Reshaping a minibinder against a GCN5 acetyltransferase

The starting design was a helical minibinder of 66 residues, set with its second helix across a GCN5 N-acetyltransferase from Hyphomicrobiales. All structures and binding effects here came from computation rather than measurement.

Target sequence: MLRLRPPAADEGPALTELCLRSKAVHGYDAAFIEACRAELTVDPARPGAAIMVAEIDGVPAGVAELLFEDGEAELAKLFTEPGLQGRGVGKALLDWARNEAAGRGAPALVLDADPGAAAFYERCGAVLTGRTPSGSIPGRTLPQYRLPLKGVVAP

Starting binder: MPTIAELLEALLKIEDMGEQDLIFRYKKIMRKLYKVNSEVADKIETSSGQREKLMEAARELLKEHQ

The two are predicted to dock like this:
């Protein structure tokens, strides 16, 4: 059913396309989506990254990526397959991300939310903390959120 | 909190690296710059589509903020 697993070494291209399809749900045109490719590229071998895949019935349905630096954790990717939304994939991956970051001692997740996803993060307890560049579209900024990890830290 | 000058210097030191790592580094610096001075941050972000223009903007702003 729904299960989480690490990415296979050769899954980079397929997971990248999943991220792009997920981004496209927000109504962006093809040129905008292609401009996001570099940022949304999934590399299972990326140093300093933790990546998780969600499957439904053995089919990849979502991907999350954490980046760690200087004791901080960034949720760099959280994407779900558009036809499989509403099945708990996003929450399962976010719960994994919380646990992974807390296990490494981070006090919070930092993330840039596409405006179309901001409500999801707010419902999960994220707090608006600022602005950050989109990373893909010059001149575009995104809301920055912080999701505290208090209560997730193991005893 | 880093000064405007320190953040602009950090932008100028971004080395050629994997495209994702470059984006990640840029965003980390810019998050801080937006908190310190959003007008300076916006001037940098306006030039972010071309590396040479970004570097030129950072150098010019650094002269103003040293």
């Amino acid at each position: 059913m729904l299960r989480l697993r690490p990415p296979a070494a050769d899954e980079g291209p397929a997971l990248t396309e999943l991220c792009l399809r997920s981004k496209a749900v927000h109504g962006y045109d093809a040129a905008f989506i292609e401009a996001c490719r570099a940022e949304l590229t999934v590399d299972p071998a990326r140093p300093g990254a933790a990546i998780m895949v969600a499957e439904i019935d053995g089919v990849p349905a979502g991907v999350a990526e954490l980046l760690f630096e200087d004791g901080e954790a960034e949720l760099a990717k959280l994407f779900t397959e558009p036809g499989l939304q509403g099945r708990g994939v996003g929450k399962a991956l976010l719960d994994w991300a919380r646990n992974e970051a807390a296990g490494r001692g981070a006090p919070a997740l930092v993330l840039d939310a596409d405006p179309g996803a901001a409500a999801f993060y707010e419902r999960c307890g994220a707090v608006l903390t600022g602005r950050t560049p989109s990373g893909s579209i010059p001149g575009r900024t995104l809301p920055q959120y912080r999701l505290p990890l208090k209560g997730v830290v193991a005893p | 909190m880093p000064t405007i000058a320190e953040l602009l210097e950090a932008l100028l030191k971004i080395e050629d690296m994997g495209e994702q790592d470059l984006i990640f580094r840029y965003k980390k610096i810019m998050r801080k710059l937006y908190k310190v001075n959003s007008e300076v941050a916006d001037k940098i972000e306006t030039s972010s589509g071309q590396r040479e223009k970004l570097m030129e903007a950072a150098r010019e702003l650094l002269k103003e903020h040293q």

At one end of that helix, binder Q20 and D21 met target R46. In the middle, binder K27, K28 and R31 faced an acidic stretch formed by target E39, E69, D70, E74 and D112. The far end and the third helix lay against the target segment from R131 to T141. Each design was compared with the best so far, called the reference.

According to the structural model, D42E decreased binding. Binder D42, on the third helix, had formed a salt bridge with target R131, and the variant could not be placed reliably. Glutamate keeps the charge, so its extra length may have been the problem.

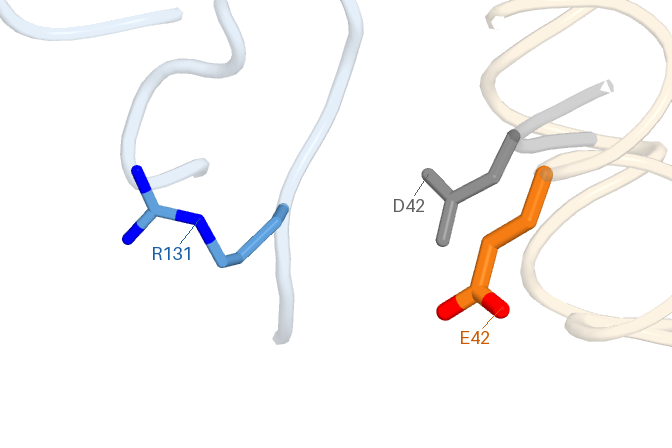
D42E near target R131, with the old side chain in gray, the new one in orange and target residues in blue. Here and below, any dashes link polar atoms that lie close in one sampled model; the discussion ignores those that don't recur across predictions.

The pair D21E and I23K was predicted to lower affinity. Binder D21 had paired with target R46, while I23 rested against target E39 and G135. Lysine there put a charge in a packing position, but without a dependable model of the complex, neither substitution could be singled out.

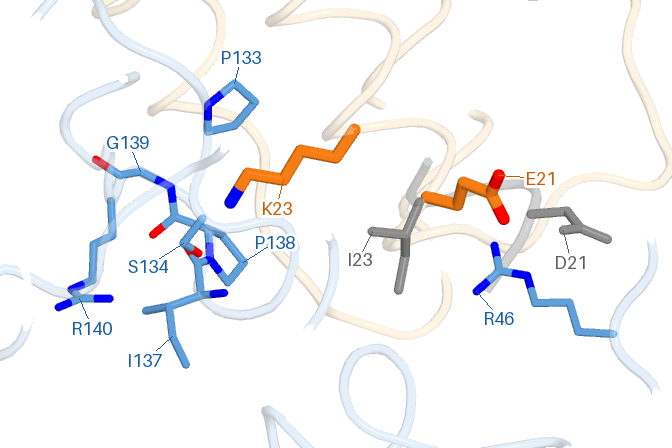
D21E and I23K laid onto the earlier design's pose, with target R46, P133, S134 and I137 to R140.

With E45G and T46Q, the complex was expected to be more stable. Binder E45 had leaned on target P133 and G139. Glycine kept a hydrogen bond to G139, backbone to backbone, and Q46 brushed target P138 and G139 where threonine had made no lasting contact. Binder S48 gained a hydrogen bond to the backbone of target S134, and K27 a salt bridge with target E74. Removing a side chain may have let the loop settle closer, though the substitutions were not separated. This became the reference.

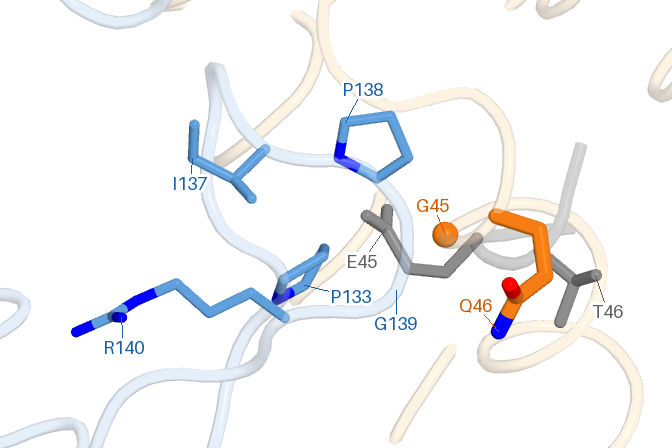
E45G and T46Q beside target P133 and I137 to R140.

For F24Y with K43E, predicted affinity came back flat. Binder F24 had packed against target L67, E69 and E74, and tyrosine held only L67. Position 43 stayed clear of the target with either charge. Neither substitution was kept.

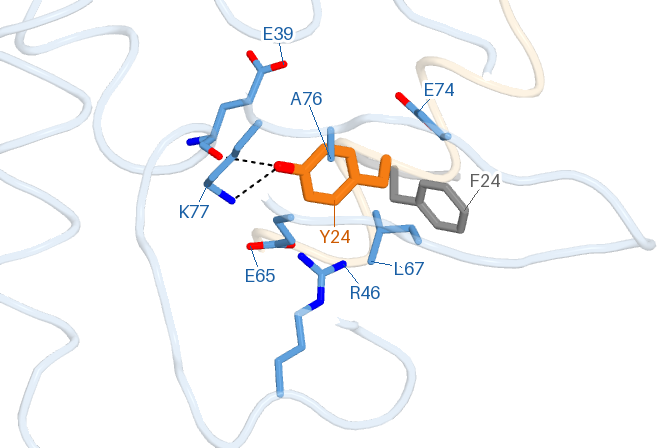
F24Y among target R46, E65, L67, E74 and K77.

The design carrying E19F, Q46A and G49Y was modelled as a far weaker binder than the reference. Binder E19 had touched target A38, Q46 had grazed the target loop, and the backbone of G49 had hydrogen-bonded to target G135. No convincing pose emerged. A bulky ring replacing glycine so close to the loop was one plausible cause.

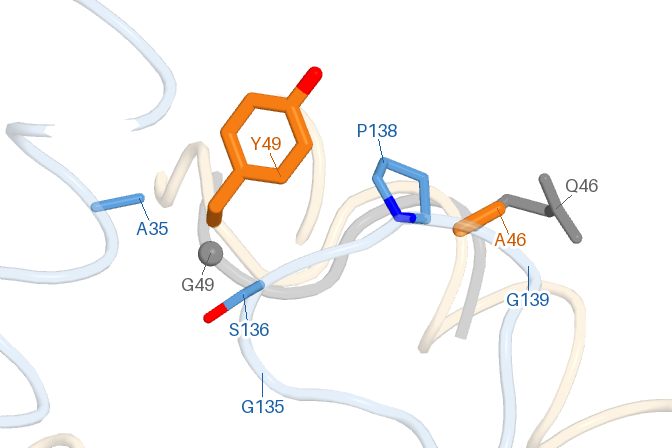
G49Y and Q46A near target G135, S136, P138 and G139.

In the model, F24Y alone left binding about the same. Tyrosine packed against target L67 and E74, much as phenylalanine had, and its hydroxyl found no partner. The reference kept F24.

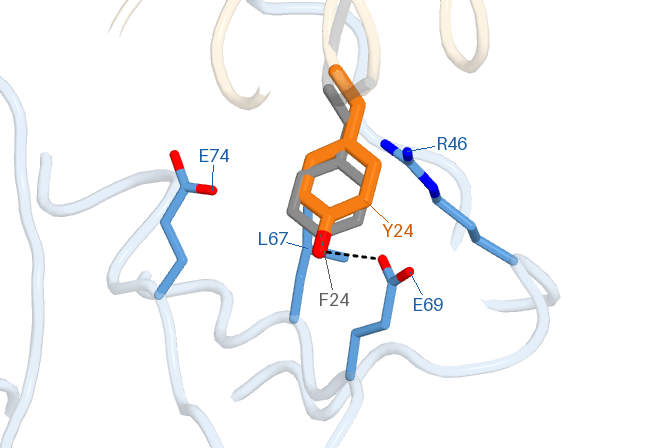
F24Y with target R46, L67, E69 and E74.

Together, R31K, D42A and S48H were predicted to lower affinity sharply. Binder R31 had bridged target E74 and D112, D42 had paired with target R131, and S48 had bonded to the backbone of target S134. With all these polar links altered at once, the binding pose became uncertain, and the loss could not be apportioned.

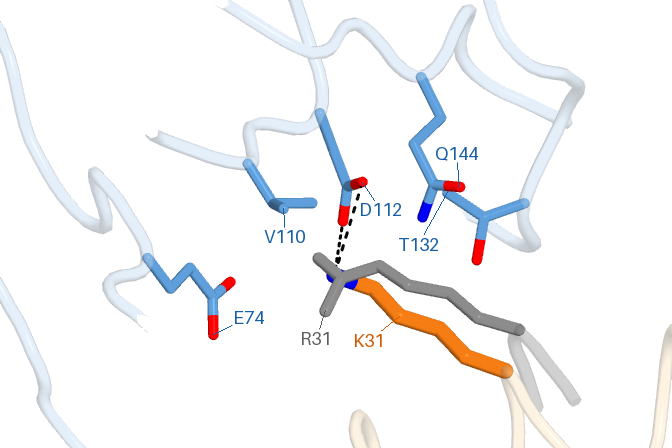
R31K near target E74, V110, D112, T132 and Q144.

Once the binder acquired R31Q and Q46M, the computed complex was much less stable, with no trustworthy pose. Glutamine could not supply the charge that binder R31 had offered target E74 and D112. That seemed a likelier cause than the change at Q46, which only skimmed the target.

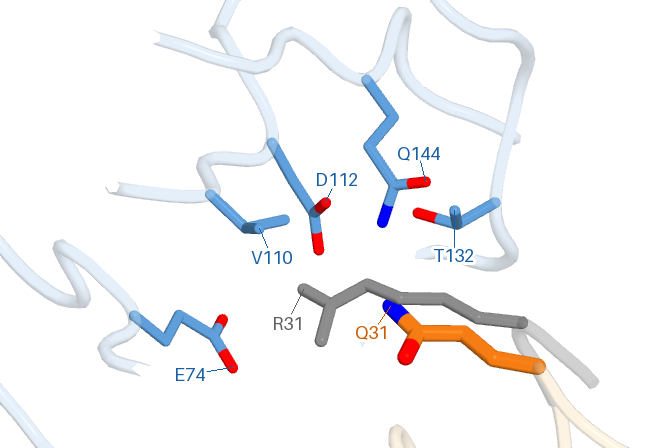
R31Q near target E74, V110, D112, T132 and Q144.

K43E on its own left predicted affinity essentially level. Neither side chain made steady contact with the target, which probably explains why reversing the charge mattered so little. It was not carried forward.

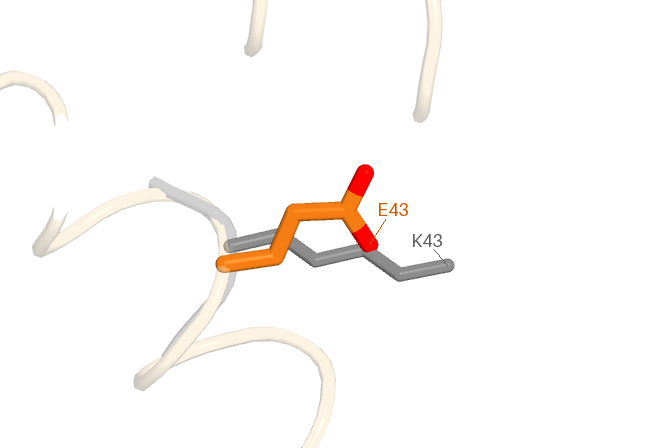
K43E, with no target residue close enough to be drawn.

The design with F24Y, R25Q and E64K was predicted to bind far more strongly than the reference, and replaced it. This time binder Y24 hydrogen-bonded to target E65 and K77 and packed against target R46 and L67. Binder Q25 only grazed target E69, giving up arginine's salt bridge, while position 64 remained away from the interface. Binder K27 also lost its bridge to target D112. A hydroxyl can both donate and accept hydrogen bonds, which suits a glutamate and lysine pair. Since F24Y alone had been neutral, however, the gain apparently depended on one or both of its companions.

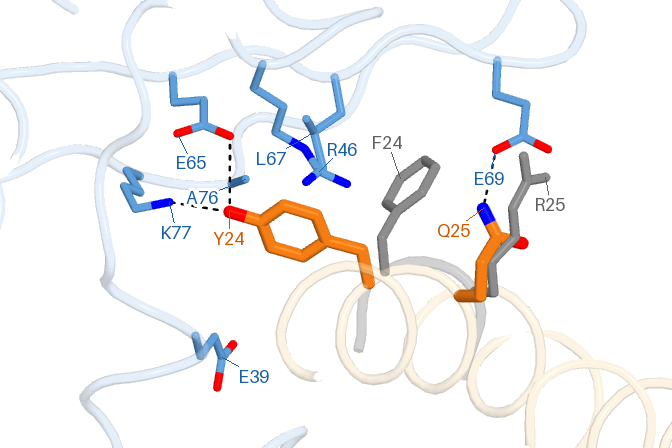
F24Y and R25Q with target R46, E65, L67, E69 and K77.

According to the model, K28R with Q46A greatly decreased binding. Binder R28 kept lysine's salt bridges to target E69 and D70 and added E72, while A46 grazed the loop as glutamine had. Binder Q20 lost its hydrogen bond to the backbone of target E39, but the contacts did not clearly explain so large a drop.

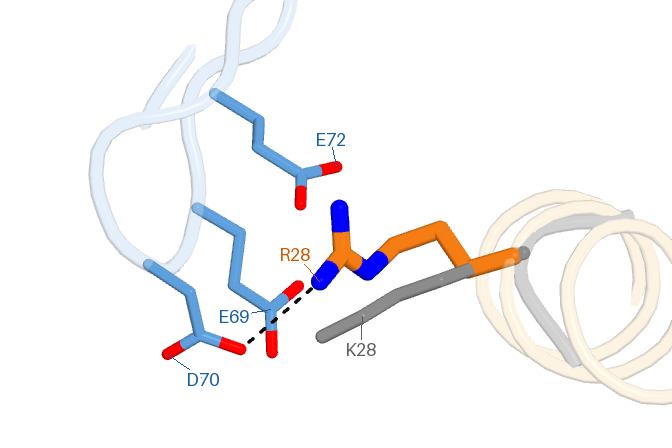
K28R facing target E69, D70 and E72.

Y26F with Q50I was computed to be strongly affinity-lowering. Binder residue 26 shifted from target G135 to P133, and isoleucine lost the packing that Q50 had made on target P138. Binder S48 also lost its bond to target S134, suggesting a looser hold on this loop, though either substitution could have been responsible.

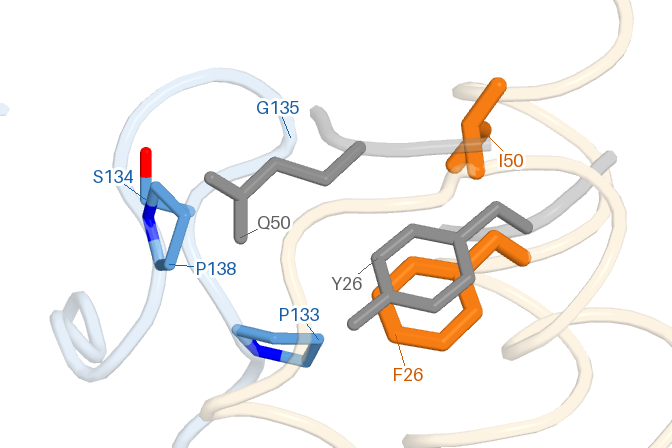
Y26F and Q50I with target P133, S134, G135 and P138.

With K35Y, A41L and Q46S, the complex was expected to be far less stable. The original binder residues had only light contacts: K35 with target Q144, A41 with target P133, and Q46 with target P138 and G139. The larger tyrosine or leucine may have crowded the interface, but there was no reliable pose to check.

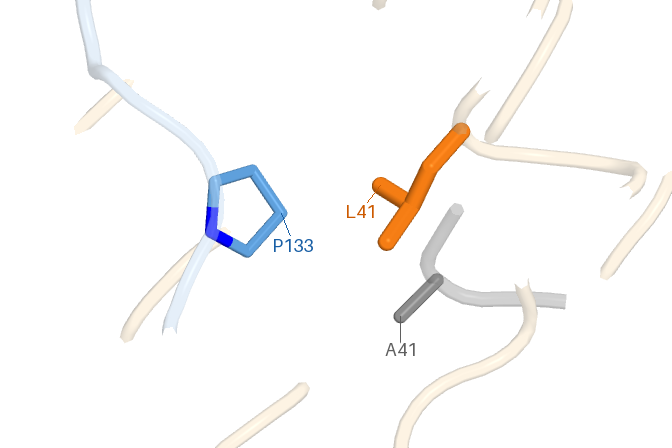
A41L laid onto the earlier design's pose, beside target P133.

Predicted affinity went steeply down for D21L, R31G and K35M, and the binder's placement became uncertain. These substitutions removed the charges behind binder D21's bridge to target R46 and R31's bridges to target E74 and D112, and altered the peripheral K35. Glycine could also have weakened the helix itself.

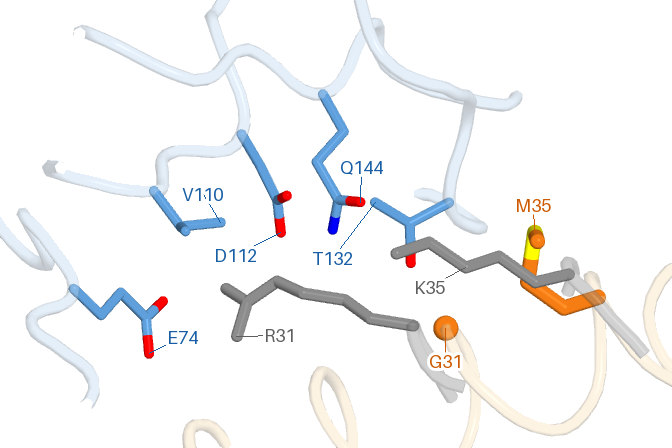
R31G and K35M near target E74, D112, T132 and Q144.

R31K alone gave a far weaker predicted binder than the reference. Arginine had bridged target E74 and D112 and packed against target T132 and Q144, whereas lysine merely brushed target V110 and Q144. Positive charge was evidently not enough. The site seemed to need arginine's reach and broad guanidinium group, consistent with the earlier designs that replaced it.

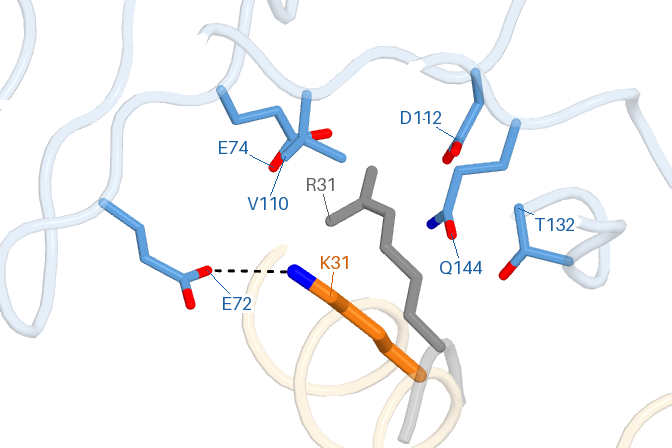
R31K with target E74, V110, D112, T132 and Q144.

The model showed a large decrease in binding for Q50F. Phenylalanine still packed on target P138, as binder Q50 had, and other contacts were gained, so the contacts did not account for the result. This loop position may simply prefer a polar side chain, which would also fit the design containing Q50I.

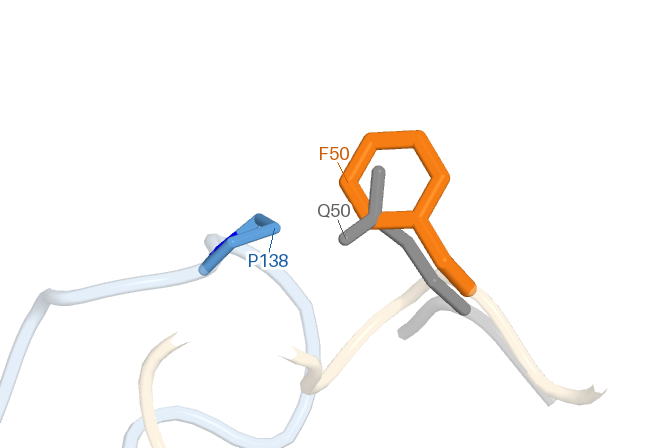
Q50F beside target P138.

D21E by itself was predicted to lower affinity. Binder E21 kept the salt bridge to target R46, so no lost contact explained it. The longer, more flexible side chain may have made the same pairing at greater cost.

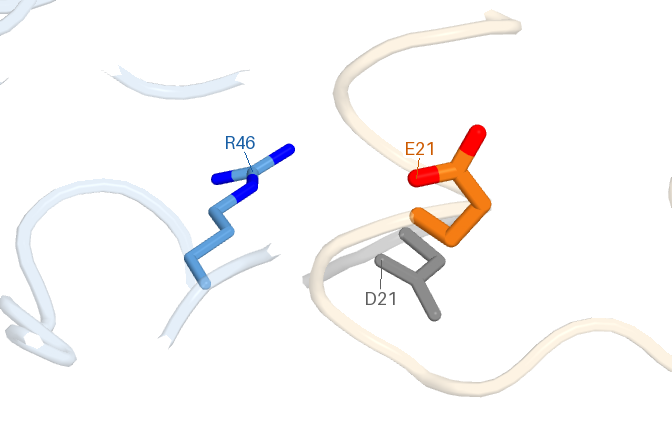
D21E facing target R46.

With M17L, the complex was expected to be more stable, and this became the reference. Binder residue 17 sat in the loop before the second helix and made no steady target contact as methionine or leucine. Any benefit was presumably indirect, perhaps through the binder's own packing.

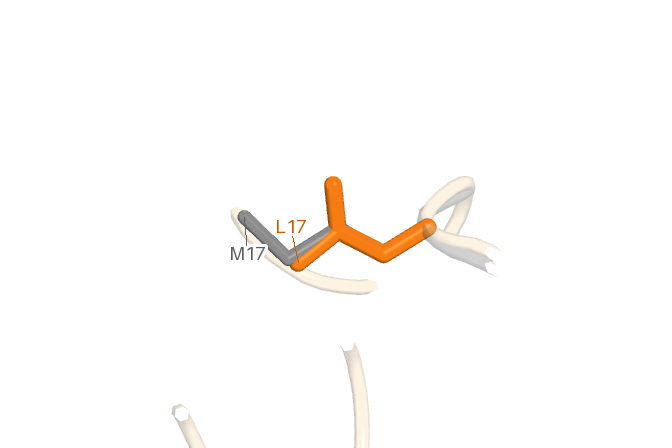
M17L, with no target residue close enough to be drawn.

That design was the best overall, carrying M17L, F24Y, R25Q, E45G, T46Q and E64K. It had a confidently modelled interface and was predicted to bind far better than the starting design.

Final binder: MPTIAELLEALLKIEDLGEQDLIYQYKKIMRKLYKVNSEVADKIGQSSGQREKLMEAARELLKKHQ

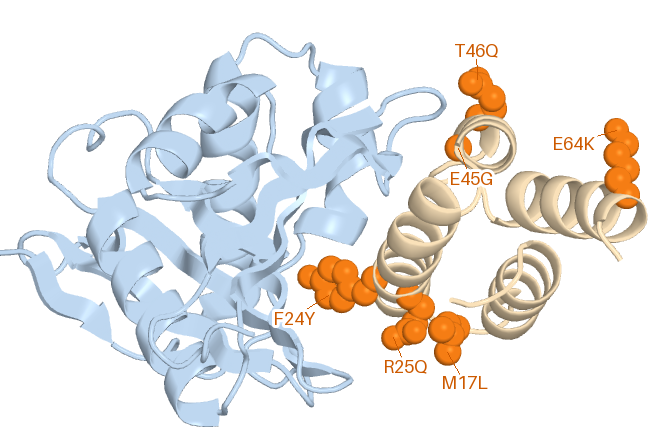
The final complex, with the target in pale blue, the binder in pale orange and the side chains that differ from the start as orange spheres.

The predictions favored a binder whose second helix met the target's charges with side chains of the right shape. The clearest case was arginine at 31, spanning target E74 and D112, alongside lysines at 27 and 28 for the neighboring acids. Aspartate was preferred to glutamate at 21, opposite target R46, and at 42, which began opposite target R131. Binder Q20 held the target backbone at A38, E39 and T41. Tyrosine at 24 reached target E65 and K77, but was favored only in company with Q25 and K64.

Along the target's P133 to G139 loop, the favored design packed with Y26, M30, Y34 and Q50, and bonded to the backbone through G45 and S48. The predictions argued against replacing R31, lengthening either aspartate or putting a hydrophobic residue at 50. Added bulk at 41 or 49 was also suspect, though it was tried only in combination.